The target is a bacterial transcriptional repressor.

Target sequence: MDPTFENLKQELKKKNISLSFQRLKVLEYLTQNRCHPTVEQIFTELQKDIPTLSKTTVYNTLRILAEAGLVKVITIDERESRYDSLDT

Starting minibinder sequence: PPLPNESRDDILVEKEEALQPAVYAAARRYGVSVQEVARFARAHFERYIDELPNMSPEEFVRLFRRAYRAYRRQ

The predicted pose of the binder on its target:
């Protein structure tokens, strides 16, 4: 098991976020891709390996992670948000 | 008190994860792409969106398998 993925599990546990494979993959994607992706970009890449993933789950996961202080929301204009993980 | 959106998000995520093995199994059984089955699975979520909180993951998956089998028989 990738040590980085195990660290992400511990971060979610510390914040009282229910562990799920899909939520972990969203956070993992952000830690590995520092290109400030949008919800659409995250969804498009992750659904390749998670066929039942919904854009709703991605959006809500990002909101939960941001509220917990694990993700930073980057707003370029009022209609588009971008996301980055916070280094821990 | 818990955040309302977390509870609803937990329900959606639970059903999405529960359905994933059935999507792969259907793609293999019927010889179709995972993307085709996933498209049907998204429609299955839309059909039952208001009922998800009162439906077990096992029941949701069972309904999916039944619906997809019927769909393939058309």
């Amino acid at each position: 098991m990738d040590p980085t993925f195990e660290n992400l599990k511990q971060e979610l546990k510390k914040k009282n976020i229910s562990l799920s494979f899909q939520r972990l993959k969203v956070l993992e994607y952000l830690t590995q891709n520092r290109c400030h992706p949008t919800v659409e970009q995250i969804f498009t890449e992750l659904q390749k390996d998670i066929p039942t993933l919904s854009k709703t789950t991605v959006y809500n996961t990002l909101r939960i992670l941001a509220e917990a202080g694990l993700v930073k929301v980057i707003t370029i204009d009022e209609r588009e948000s971008r996301y980055d993980s916070l280094d821990t | 008190p818990p955040l309302p959106n977390e509870s609803r998000d937990d329900i959606l995520v639970e059903k999405e994860e529960a359905l994933q093995p059935a999507v792969y199994a259907a793609a293999r059984r019927y010889g179709v792409s995972v993307q085709e089955v996933a498209r049907f699975a998204r429609a299955h979520f839309e059909r039952y969106i208001d009922e998800l909180p009162n439906m077990s993951p096992e029941e949701f998956v069972r309904l999916f398998r039944r619906a997809y089998r019927a769909y393939r028989r058309q």

Nothing here has been tested in the laboratory: the structures and all effects on binding are a model's predictions.

The first design carries p.Gln20Phe, in the binder's first helix, and comes out far behind the starting sequence in the prediction. In that parent, Gln20 rests against target Ile50 and hydrogen-bonds to target Thr52, both in a loop. With phenylalanine, the model cannot place the binder reliably. A rigid aromatic ring may fit poorly where a slender, flexible amide lies along the loop.

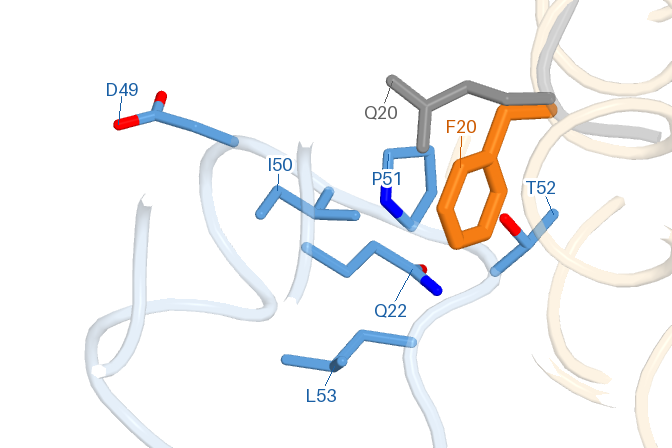
The p.Gln20Phe variant is laid onto the parent's pose near target Ile50, Pro51 and Thr52, with the old side chain gray, the new one orange and target residues blue. These views use one predicted model apiece and draw its polar contacts as dashes; the description keeps to bonds found in a majority of the models.

The edit p.Ala38Ser, in the second helix, also falls far behind in the prediction. The methyl group of binder Ala38 sits against target Pro51, and adding a hydroxyl leaves the complex without a dependable pose. Serine is more polar and less inclined to form a helix, and either property could count against it beside a nonpolar proline ring.

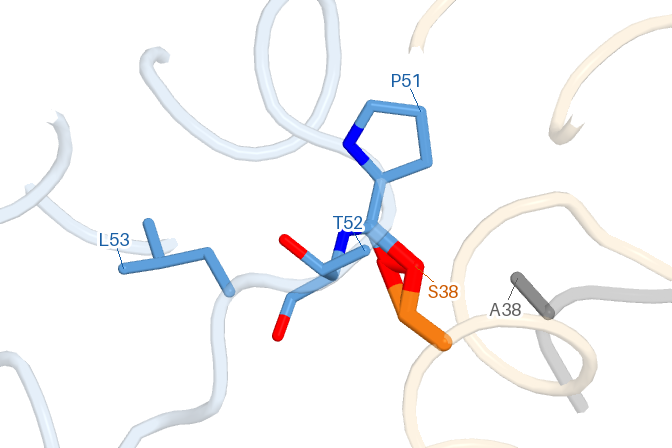
The p.Ala38Ser edit is shown with target Pro51, Thr52 and Leu53.

With p.Asp9Ala, the design comes out about level with the parent. Asp9, in the binder's first helix, forms a salt bridge with target Arg63, hydrogen-bonds to Asn60 and lies against Asn60 and Ile64. Alanine only grazes target Arg23, Asn60 and Ile64. Meanwhile, binder Pro4 meets target Asn60, binder Arg42 meets target Phe43, and binder Phe45 meets target Ser54. These gains may offset the loss, or the aspartate's polar contacts may be worth little. The edit is not kept.

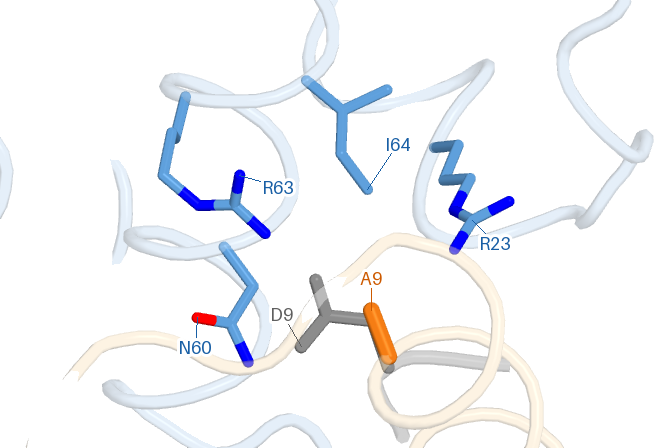
The p.Asp9Ala edit is shown with target Arg23, Asn60, Arg63 and Ile64.

The prediction is essentially unmoved by p.His44Phe. Neither ring at this second-helix position makes lasting contact with the target, which probably explains the indifference. Elsewhere, binder Val13 gains packing against target Ser20 and Gln22 and a hydrogen bond from its own backbone to Gln22, while binder Glu17 stops packing against Gln22. The parent stays as it is.

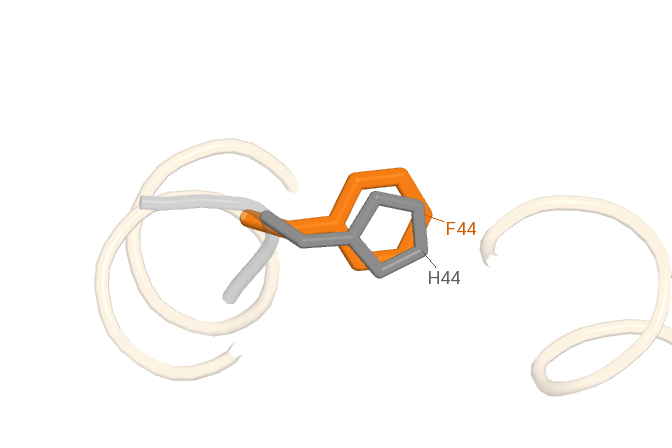
The p.His44Phe edit is shown with no target residue close enough to draw.

Next, p.Glu16Phe puts the design far behind in the prediction. Glu16, in the binder's first helix, hydrogen-bonds to target Gln22, Ser54 and Thr57 and to the backbone of Ser54. It also nestles against target Leu53, Ser54 and Thr57, while its own backbone bonds to Thr52. Phenylalanine has no polar group to offer this pocket of hydroxyls and amides, and no convincing complex emerges.

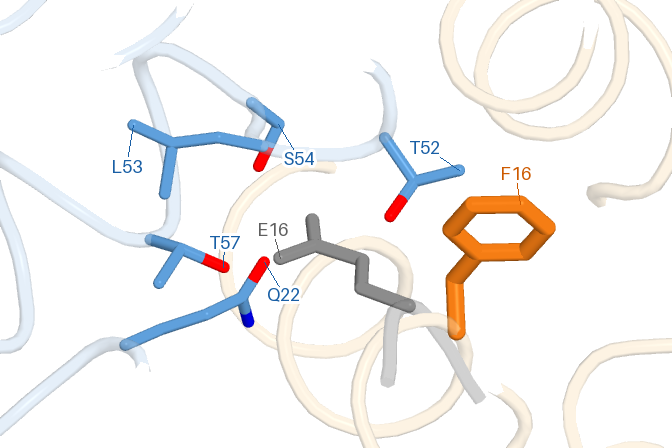
The p.Glu16Phe variant is laid onto the parent's pose near target Gln22, Ser54 and Thr57.

A design with p.Leu19Ala finishes roughly even with the parent. Leu19, in the first helix, leans on target Thr52, which the shorter alanine scarcely reaches. Binder Phe45 now contacts that threonine, and binder Gln20 loses its hydrogen bond to it. Neither the leucine's bulk nor that bond appears essential, but the edit brings no advantage and is left out.

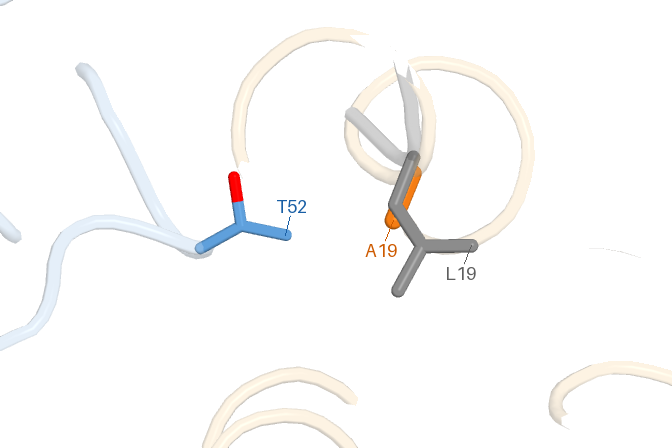
The p.Leu19Ala edit is shown with target Thr52.

Reversing a charge with p.Glu16Lys leaves the design well behind in the prediction, with its placement uncertain. The binder's glutamate accepts hydrogen bonds from target Gln22, Ser54 and Thr57. Lysine is longer and its ammonium group can only donate them, so polarity alone does not seem to satisfy this pocket.

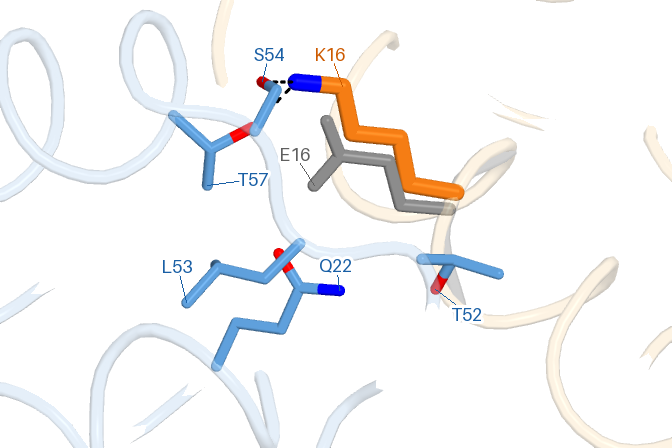
The p.Glu16Lys edit is shown with target Gln22, Ser54 and Thr57.

For p.Glu16Gly, the predicted result is again far behind the parent. Glycine leaves nothing to reach target Gln22, Ser54 and Thr57, tends to loosen a helix, and yields no trustworthy pose. Since it cannot crowd the pocket, the trouble at binder position 16 is unlikely to be just a matter of clashes.

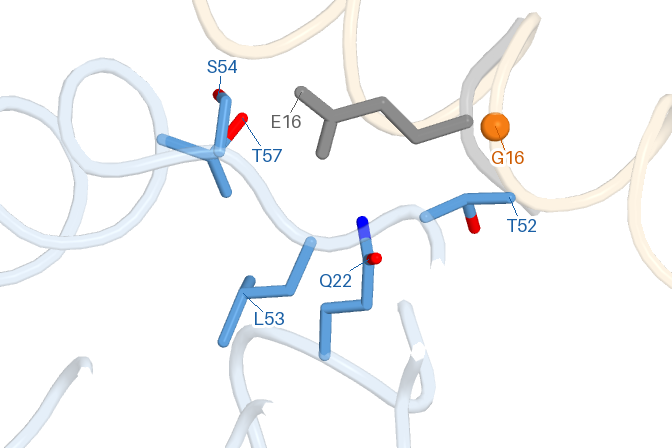
The p.Glu16Gly variant is laid onto the parent's pose near target Gln22, Ser54 and Thr57.

The design bearing p.Glu16Trp comes out far behind as well, and the model settles on no clear binding arrangement. Tryptophan offers a broad surface for packing, but its ring NH is a donor. It probably can neither fit the space beside target Ser54 and Thr57 nor replace the carboxylate's bonds there.

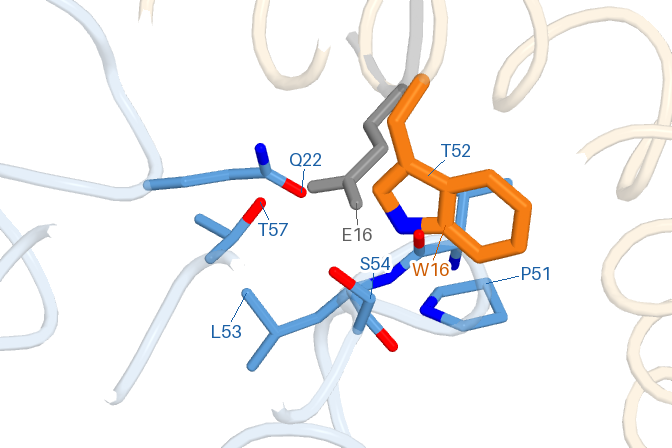
The p.Glu16Trp variant is laid onto the parent's pose near target Gln22, Pro51, Ser54 and Thr57.

One residue along the helix, p.Glu17Val drops far behind in the prediction. Binder Glu17 lies against target Ser20 and Gln22 and hydrogen-bonds to the backbone of Phe21, where a target helix begins. Helix starts expose backbone NH groups that suit a carboxylate. Valine is short, branched and nonpolar, and its inability to cap them may be why the pose becomes unreliable.

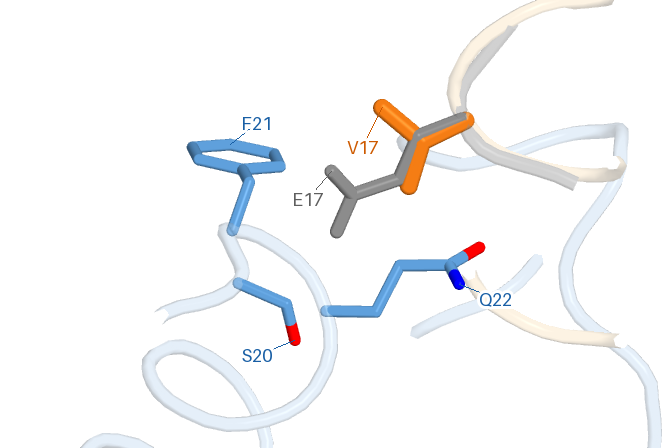
The p.Glu17Val variant is laid onto the parent's pose near target Ser20, Phe21 and Gln22.

With p.Gln20Arg, the design trails the parent by a wide predicted margin. The binder glutamine's contacts with target Ile50 and Thr52 give way to an ill-defined complex. Arginine can form hydrogen bonds, yet fares like phenylalanine. Both are larger than glutamine, which suggests limited room along this loop.

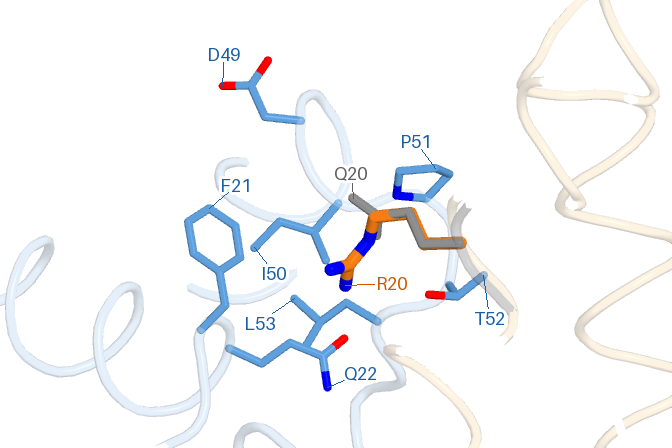
The p.Gln20Arg variant is laid onto the parent's pose near target Asp49, Ile50, Pro51 and Thr52.

The edit p.Asp9Ser comes out far behind in the prediction, with no secure pose. Serine gives up the salt bridge to target Arg63, but so does alanine, which holds level, so that loss is not a sufficient explanation. Alanine may compensate by stabilizing the binder's helix in a way serine cannot, although the contacts do not settle this.

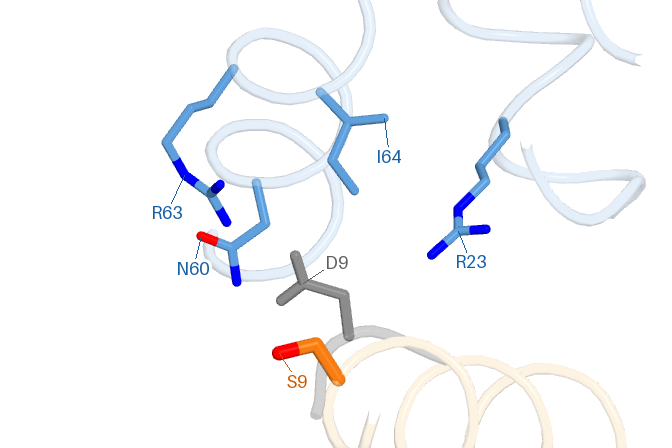
The p.Asp9Ser variant is laid onto the parent's pose near target Arg23, Asn60, Arg63 and Ile64.

The prediction places p.Glu16Thr a long way behind the parent and leaves its docking in doubt. Threonine has a hydroxyl, but it is uncharged and sits close to the binder's backbone. It is probably too short to span target Gln22, Ser54 and Thr57 as glutamate does.

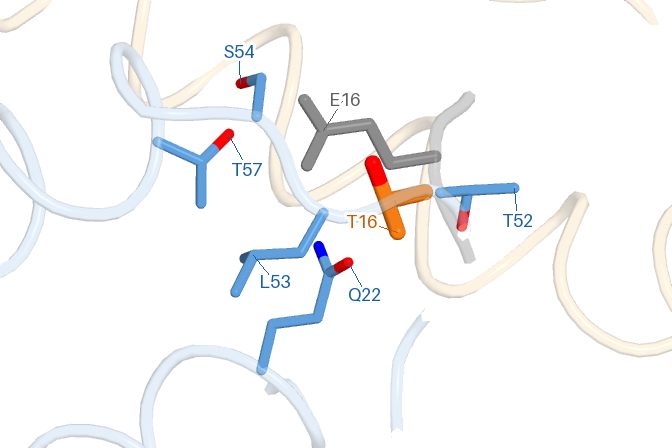
The p.Glu16Thr variant is laid onto the parent's pose near target Gln22, Ser54 and Thr57.

In the second helix, p.Phe45Ile comes out far ahead in the prediction. The parent's Phe45 has no persistent contact with the target, and isoleucine merely brushes target Thr52. Binder Glu16 even loses its packing against target Leu53 and its bond to the Ser54 backbone, and binder Gln20 loses its bond to Thr52. These contacts do not explain the gain. One possibility is that the smaller aliphatic side chain lets the binder's helices sit together more comfortably. This design becomes the parent.

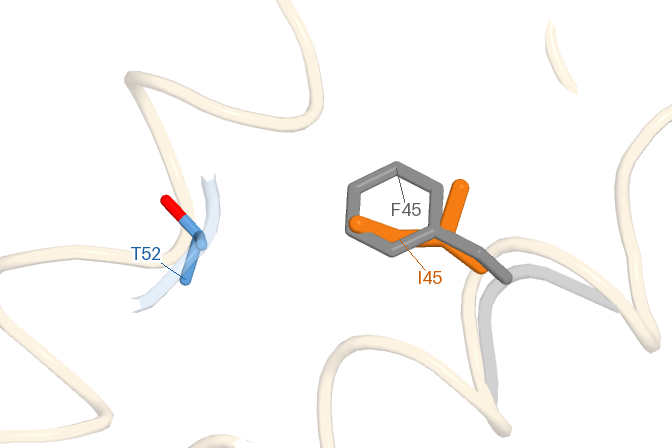
The p.Phe45Ile edit is shown with target Thr52.

On the new parent, p.Ala38Pro lands far behind in the prediction. Binder Ala38 still rests on target Pro51, whereas the variant has no credible pose. Proline is small and nonpolar, but it lacks the backbone NH that a helix needs, so it probably distorts the second helix where it meets the target loop.

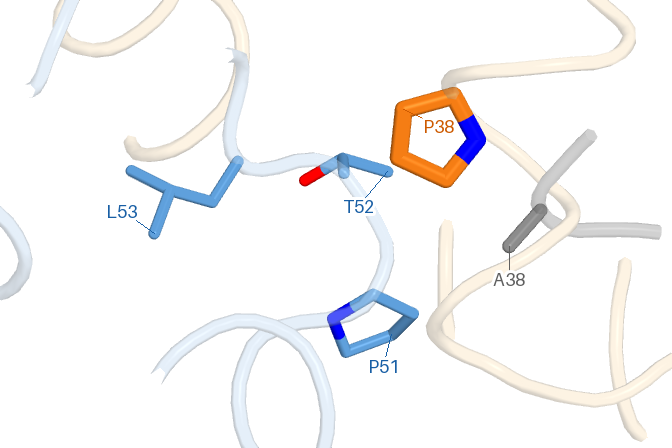
The p.Ala38Pro variant is laid onto the parent's pose near target Pro51, Thr52 and Leu53.

Made alongside Ile45, p.Asp9Ala comes out clearly ahead of the parent in the prediction. The binder gives up its salt bridge to target Arg63, its hydrogen bond to Asn60 and its packing against Ile64. Alanine keeps a packing contact with Asn60, and binder Val13 gains one with target Gln22. A small, helix-favoring residue may let the first helix seat better. The same edit is neutral with Phe45 in place, so its value depends on the background. It is carried forward, giving a parent with both Ala9 and Ile45.

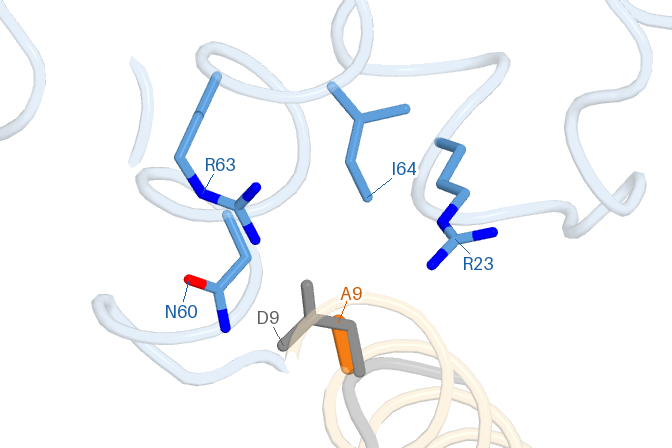
The p.Asp9Ala edit is shown in the Ile45 background with target Arg23, Asn60, Arg63 and Ile64.

Introducing p.Glu16Pro sends the design far behind this parent in the prediction. Binder Glu16 still hydrogen-bonds to target Gln22, Ser54 and Thr57 and contacts Thr52. Proline removes the carboxylate and is likely to kink the first helix, and the model finds no firm placement for the binder.

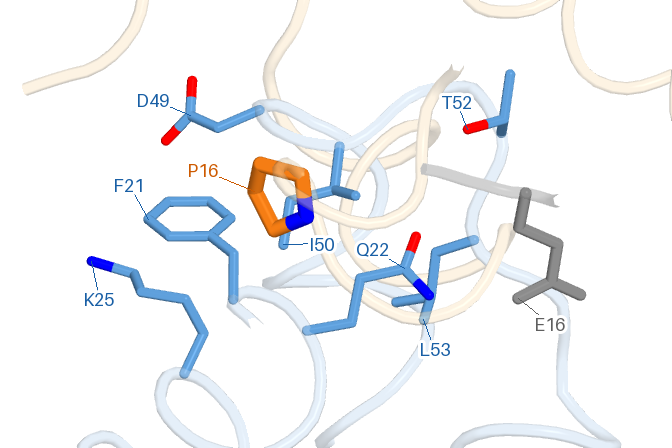
The p.Glu16Pro variant is laid onto the parent's pose near target Gln22, Thr52 and Leu53.

With p.Ala38His, the predicted outcome is far behind the parent and the pose is again unresolved. A bulky, polar imidazole replaces the binder methyl group that touches target Pro51. Taken with serine and proline, this suggests a site suited to a residue that is at once small, nonpolar and comfortable in a helix.

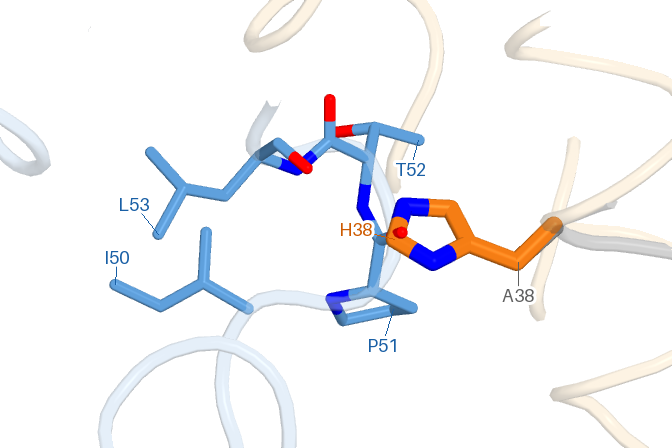
The p.Ala38His variant is laid onto the parent's pose near target Ile50, Pro51, Thr52 and Leu53.

The conservative edit p.Glu16Gln comes out far behind in the prediction, although this design retains a defined pose. Glutamine keeps the hydrogen bonds to target Ser54 and Thr57 and the contacts with Thr52, and adds a bond to the Thr52 backbone. However, the bond to target Gln22 disappears, and binder Gln20 no longer rests on target Ile50. Because the two side chains are nearly the same shape, the pocket appears to prefer the carboxylate itself, with its negative charge and oxygens that both accept hydrogen bonds.

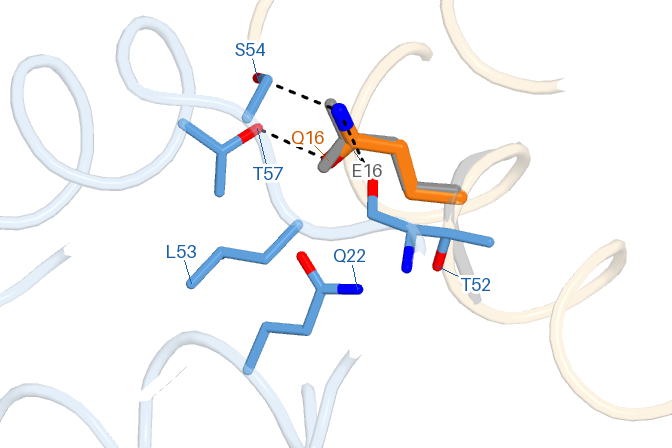
The p.Glu16Gln edit is shown with target Gln22, Thr52, Ser54 and Thr57.

The best design overall is p.Asp9Ala/p.Phe45Ile, which comes out far ahead of the starting sequence in the prediction and has a confidently modelled interface.

Final sequence: PPLPNESRADILVEKEEALQPAVYAAARRYGVSVQEVARFARAHIERYIDELPNMSPEEFVRLFRRAYRAYRRQ

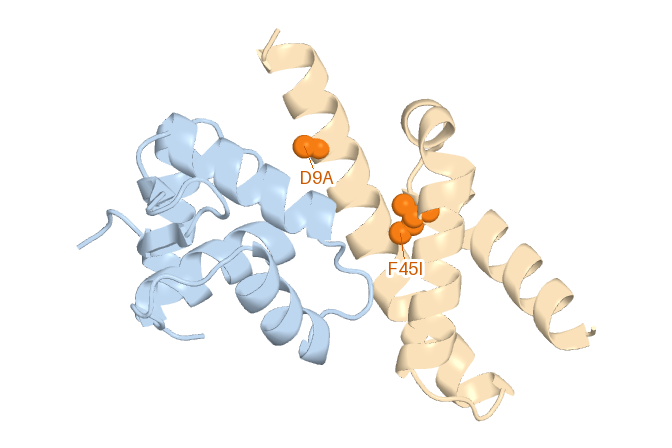
The whole final complex is shown with the target pale blue, the binder pale orange and the side chains that differ from the start as orange spheres.

For this target, the predictions favor a first helix anchored by two glutamates. Binder Glu16 bonds to target Gln22, Ser54 and Thr57, and every replacement tried, even glutamine, is predicted to be much poorer. Binder Glu17 bonds to target Ser20 and the backbone of Phe21 and Gln22, a role that seems to call for a long hydrogen-bond acceptor, though valine is the only alternative tried. Nearby, binder Val13 packs against target Ser20, Gln22 and Thr57, Leu12 touches target Thr56, and Asp10 pairs with target Arg23. These three positions are not varied, so their importance is untested.

Along the target loop from Ile50 to Thr52, the predictions favor a close fit. Binder Gln20 lies on Ile50 and Pro51 and is preferred to larger side chains, even though its original hydrogen bond is dispensable. Binder Tyr24, Val34 and Ala38 surround Pro51, Arg42 bonds to its backbone, and Val23 covers Thr52. Position 38 is best left as alanine, avoiding added polarity, bulk or a helix breaker.

At the margins of the interface, the predictions favor isoleucine over phenylalanine at binder position 45 and, with that in place, alanine at position 9, where serine is poor in the starting background. Positions 19 and 44 tolerate the edits tried. The main things to avoid are removing either anchoring carboxylate, crowding the loop around target Pro51, and putting proline into the helices where they meet the target.